User: Which surface does the nanobody cover on this target, a Crp/Fnr family transcriptional regulator from Gammaproteobacteria?

Target: MEMLNLNKGRKQSAELVKLFEQLDAPSRRSLLDYAQWLAERGGRRTDEAEPDAPTRPLDIPRPESESVIKAIKRLSATYPMIDRGKLFNQTSTLMTQHVMQGREAADIIDELEALFRAEFEKLEGAE

Starting nanobody: QVQLQESGGGLEQPGGSLRLSCATSGVGYKIKLIGWYRQAPGKQRELVATFVGEDLPNYADFVEGRFTISRDNAKNTVYLQMNGLRPEDTAVYYCHAIAKRPGSRVLETYWGQGTQVTVSS

Reply: The modelled site is a mostly helical surface toward the target's C-terminus, with a neighbouring loop, although the starting nanobody has no reliable placement. Every structure and binding effect discussed here is computed, not measured. Numbering runs sequentially along each chain, without an antibody numbering scheme.

User: What does R105P/L107Y do in the binder's CDR3?

Reply: Predicted binding is weaker. The pair removes a positive charge and adds two rings, but neither design docks convincingly, so contacts offer no explanation.

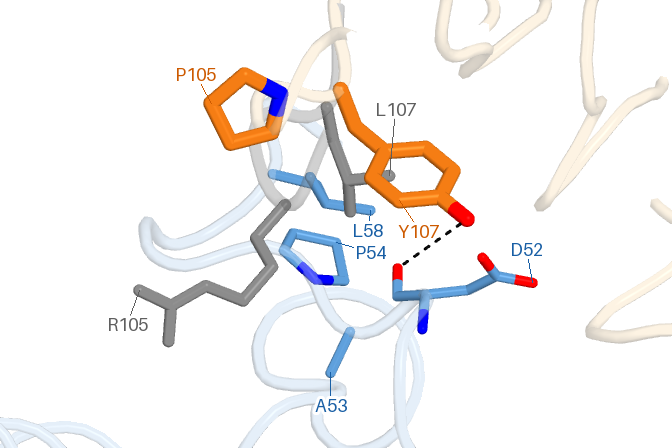
R105P/L107Y near target Asp52, Ala53, Pro54 and Leu58, with the old binder laid onto the new pose, old side chains gray, new ones orange and target residues blue. These views use one predicted model apiece and draw its polar contacts as dashes; the text goes by what most predictions agree on, which may be fewer bonds.

User: And K32F, in CDR1?

Reply: This change is expected to hurt. An aromatic ring replaces a flexible cation, and the binder's position remains uncertain.

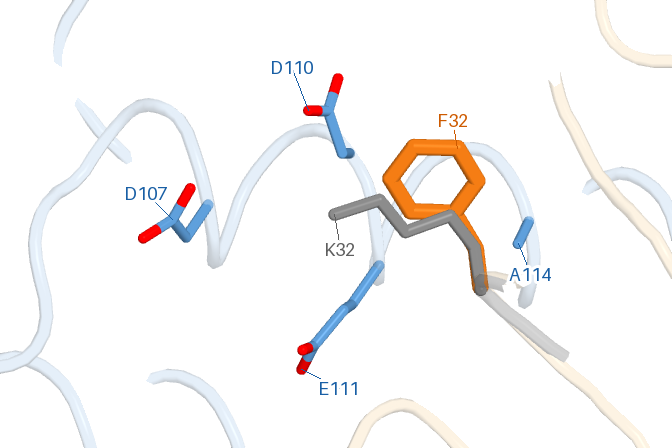
K32F with target Asp107, Asp110, Glu111 and Ala114.

User: What about L33W, next door?

Reply: It is predicted to diminish binding. Tryptophan is much bulkier than leucine, but without a dependable pose, crowding is only a guess.

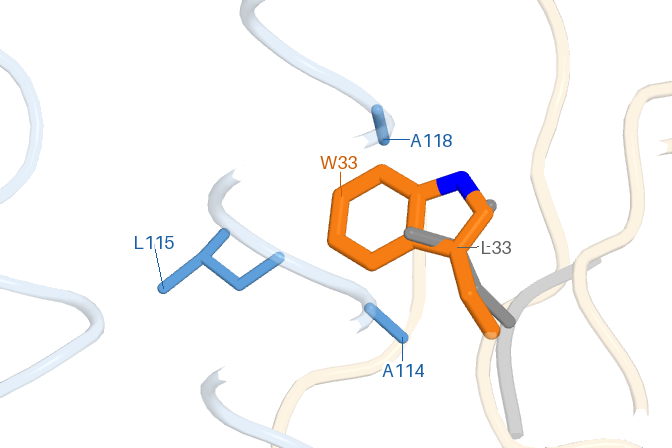
L33W with target Ala114, Leu115 and Ala118.

User: How do smaller CDR3 side chains fare, with R105S/L107A?

Reply: The variant is expected to be a weaker binder. It gives up both charge and hydrophobic surface, and no trustworthy interface shows which matters.

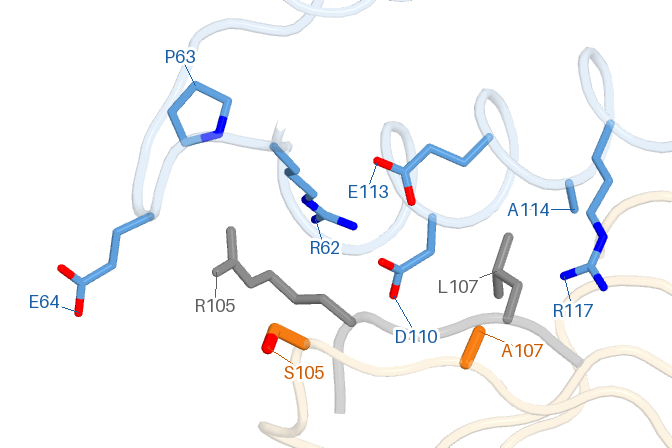
R105S/L107A with target Arg62, Pro63, Glu64, Asp110, Glu113, Ala114 and Arg117.

User: What happens with G53V in CDR2?

Reply: Predicted binding weakens. Valine restricts a backbone that glycine leaves flexible, though the unresolved docking leaves the cause open.

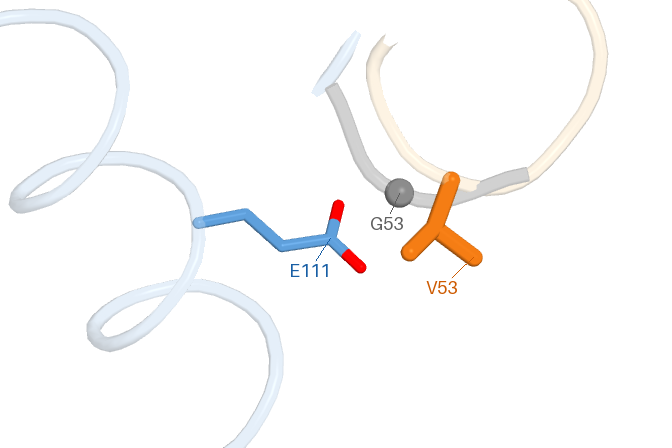
G53V beside target Glu111.

User: And D55E/L107W, spanning CDR2 and CDR3?

Reply: The pair is expected to hurt. Both side chains grow, with no reliable contacts to interpret, and the starting sequence remains the best design so far.

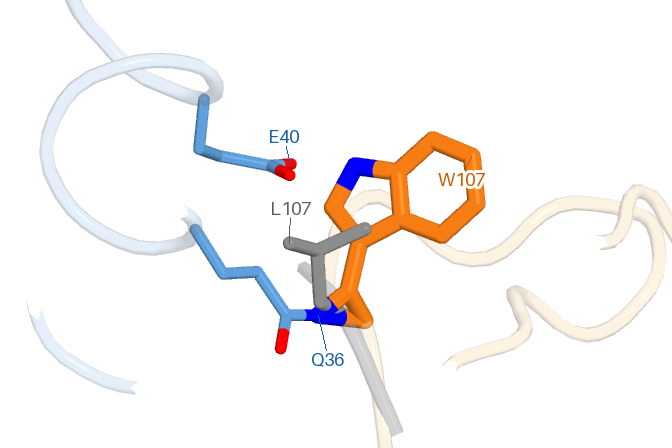
L107W near target Gln36 and Glu40, with the old binder laid onto the new pose.

User: What does L107P do?

Reply: It is predicted to boost binding greatly. The binder now adopts a credible pose, with its Pro107 resting against target Arg117. Proline limits backbone motion and may steady CDR3 in a shape that suits this helix. This becomes the best design so far.

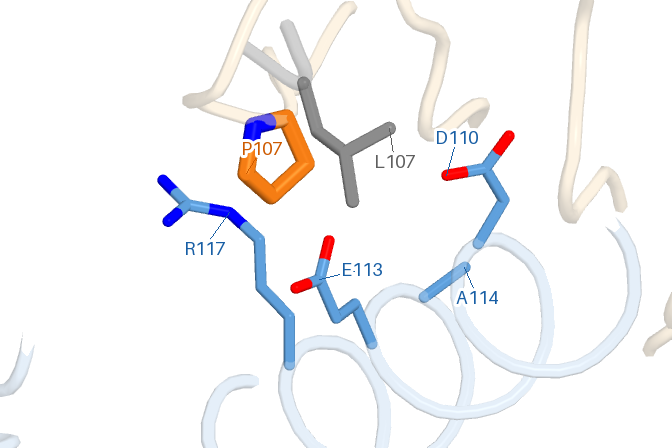
L107P with target Asp110, Glu113, Ala114 and Arg117.

User: On that background, what about N58E in CDR2?

Reply: Predicted binding is much weaker. Binder Asn58 lies against target Gln90, whereas the glutamate variant has no settled pose. The added negative charge may be repelled by nearby target Glu119.

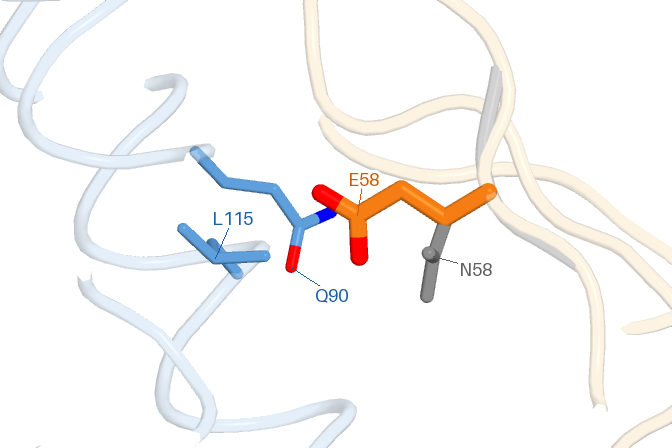
N58E with target Gln90 and Leu115, the variant laid onto the earlier design's pose.

User: And two CDR2 tyrosines, D55Y/N58Y?

Reply: This is expected to be a far weaker binder. Binder Asp55 has no consistent partner to lose, while Asn58 touches target Gln90. With both replaced, the docking becomes unreliable. The rings may be hard to accommodate, but their effects cannot be separated.

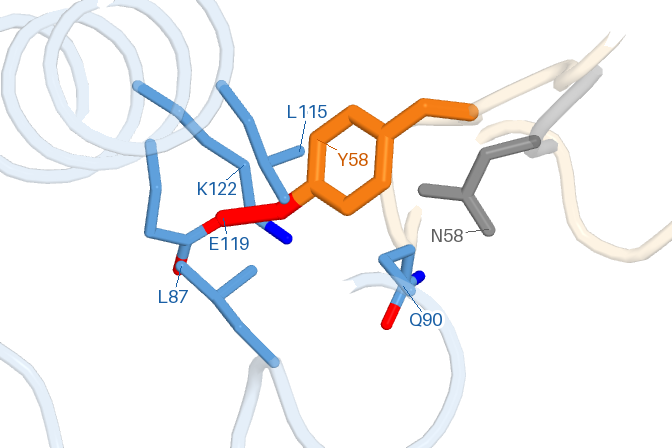
N58Y with target Leu87, Gln90, Leu115, Glu119 and Lys122.

User: What does the charge reversal K100E do in CDR3?

Reply: It is predicted to diminish binding sharply. Binder Lys100 forms a salt bridge with target Asp110, despite lying near the positive Arg62. Glutamate would turn that attraction into repulsion, which plausibly explains why a clear pose disappears.

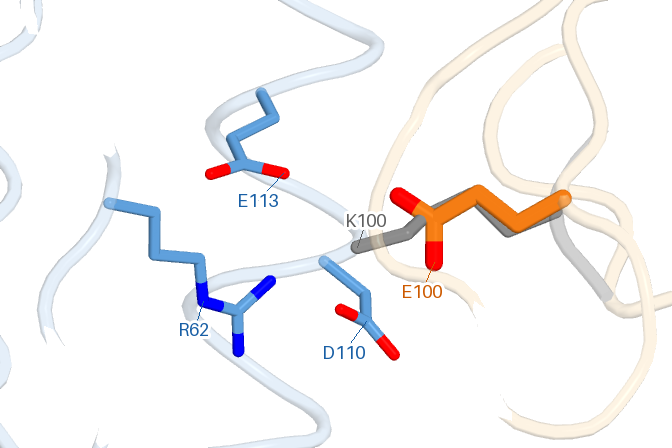
K100E with target Arg62, Asp110 and Glu113, the variant laid onto the earlier design's pose.

User: How does N58R/P107L fare?

Reply: Predicted binding is stronger, making this the best design so far. Binder Arg58 keeps the contact with target Gln90, reaches Leu115 and forms a salt bridge with Glu119, though it approaches the like-charged Lys122. The restored Leu107 sits against target Glu113 and Ala114 and makes a backbone hydrogen bond with Arg117. Binder Arg105 gains a hydrogen bond to the backbone of target Pro63 and now lies near Arg62, while Lys100 no longer does.

The step from the proline design mixes two changes, but this variant differs from the start only by N58R. Arginine therefore accounts for the gain over the start, probably by combining reach with a complementary charge.

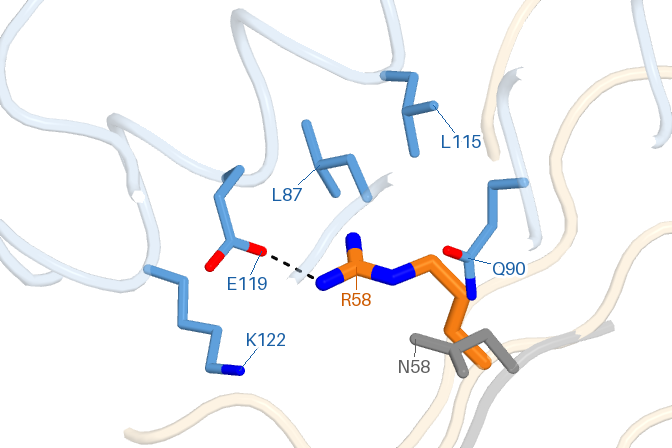
N58R with target Leu87, Gln90, Leu115, Glu119 and Lys122.

User: From there, what about L107E?

Reply: It is expected to hurt badly. Binder Leu107 lies on target Glu113 and Ala114, and with glutamate the binder loses its defined placement. Although target Arg117 is close, an acid probably suffers from losing hydrophobic contact and approaching Glu113.

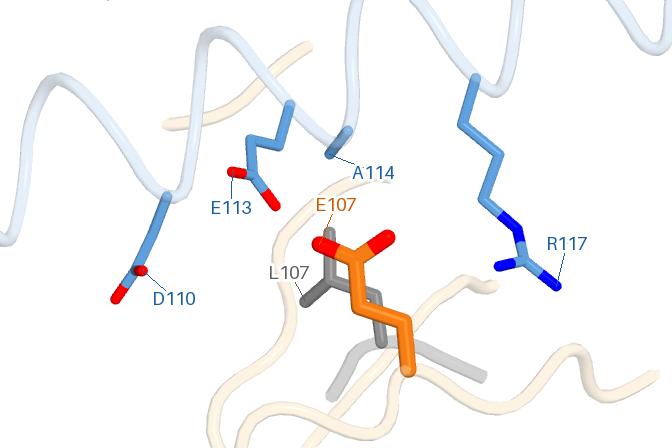
L107E with target Asp110, Glu113, Ala114 and Arg117, the variant laid onto the earlier design's pose.

User: And L56I in CDR2?

Reply: That change is expected to help, and it carries forward into the best design so far. Both side chains nestle against target Gln90, Thr93 and Leu94, so the contacts alone do not explain the gain. Isoleucine branches closer to the backbone and may fit this patch better.

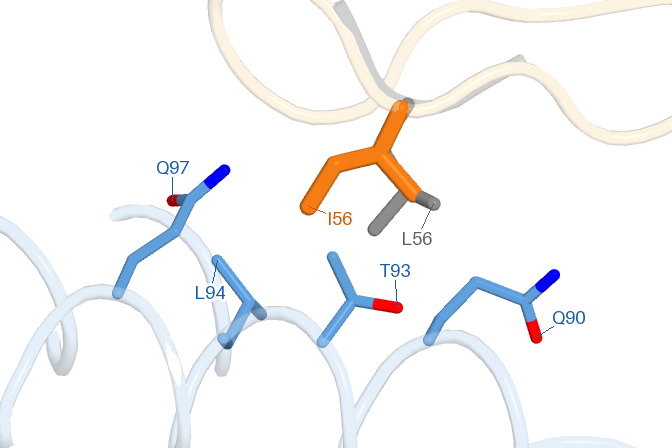
L56I with target Gln90, Thr93, Leu94 and Gln97.

User: What happens with I56D?

Reply: Predicted binding becomes far weaker. Aspartate holds none of isoleucine's contacts with target Gln90, Thr93 and Leu94. Hydrogen bonds also vanish between binder Asp55 and target Gln97, and between binder Arg105 and target Pro63. A short, charged group probably cannot settle on this partly hydrophobic patch, loosening the wider interface.

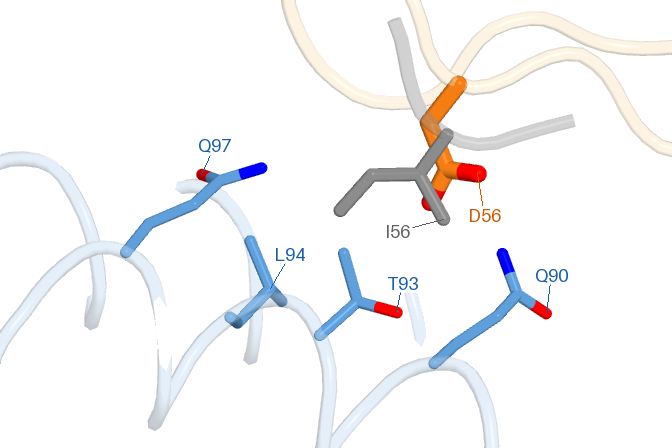
I56D with target Gln90, Thr93, Leu94 and Gln97.

User: What about K32H/I56V?

Reply: The variant is expected to be a weaker binder. Binder His32 still touches target Asp110 but lacks lysine's salt bridge to it and the contact with Glu111. The smaller Val56 keeps target Gln90 and Thr93 but misses Leu94. Elsewhere, binder Leu107 leaves target Ala114, while Lys100 gains a salt bridge with Glu113 and nears the positive Arg62. Lost charge at 32 and shorter reach at 56 could each contribute.

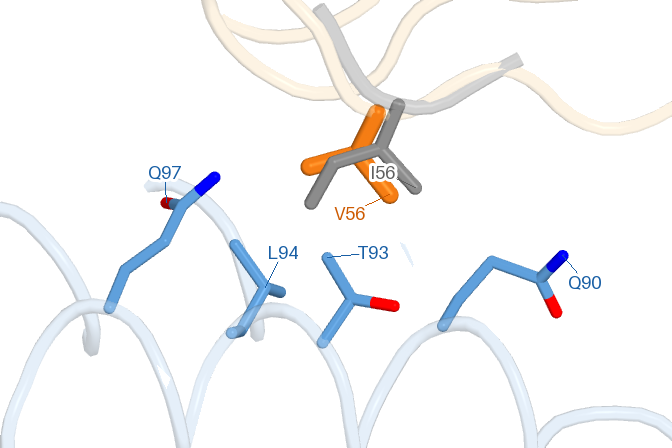
I56V with target Gln90, Thr93, Leu94 and Gln97.

User: And L33S/L107I?

Reply: Together they are predicted to diminish binding severely. Binder Leu33 covers target Ala114 and Ala118, and Leu107 meets Glu113, Ala114 and Arg117; the variant has no dependable pose. Serine removes hydrophobic surface and isoleucine reshapes it, so either could disturb the fit around Ala114.

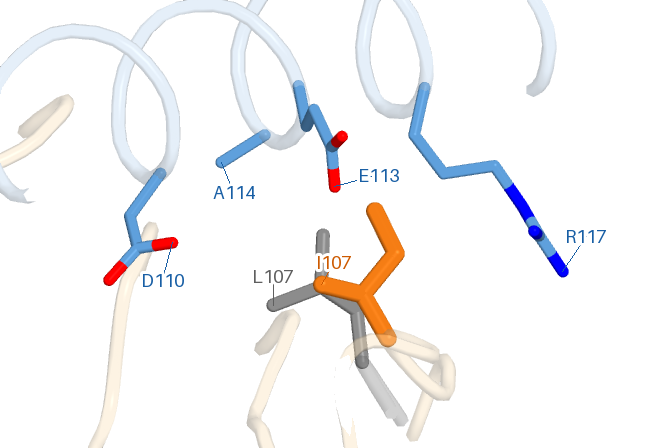
L33S/L107I's Ile107 change with target Asp110, Glu113, Ala114 and Arg117.

User: Which design comes out best overall?

Reply: The one carrying L56I/N58R, with leucine back at 107. Its predicted binding is much stronger than the start's, and its modelled interface is moderately confident.

Final nanobody: QVQLQESGGGLEQPGGSLRLSCATSGVGYKIKLIGWYRQAPGKQRELVATFVGEDIPRYADFVEGRFTISRDNAKNTVYLQMNGLRPEDTAVYYCHAIAKRPGSRVLETYWGQGTQVTVSS

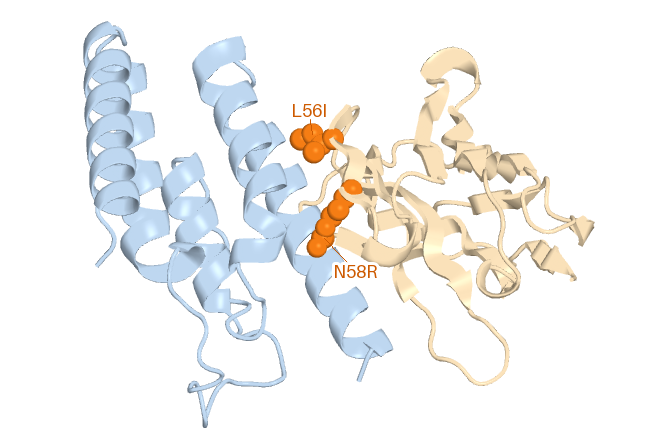
The whole final complex, with the target pale blue, the binder pale orange and the side chains that differ from the start as orange spheres.

User: So what does this target want from a binder?

Reply: The predictions favor hydrophobic contact with its helices, flanked by positive charges that meet its acidic residues. In CDR2, they favor isoleucine at 56, against target Gln90, Thr93 and Leu94, and arginine at 58, reaching Glu119. Binder Lys32 and Lys100 both pair with target Asp110, while Leu33 and Leu107 cover the area around Ala114. Proline at 107 is favored over leucine with Asn58, but is untested alongside Arg58.

The model also places binder Arg105 against target Pro63 and Glu64, Ile98 against Ala114, Arg117 and Ala118, and His96 and Thr109 in hydrogen bonds with Glu121, though no variant tests these positions individually.

The predictions most clearly disfavor acidic side chains at binder positions 56, 58, 100 and 107. They also weigh against phenylalanine at 32, tryptophan at 33 and valine at 53, although that evidence comes from designs with uncertain placement.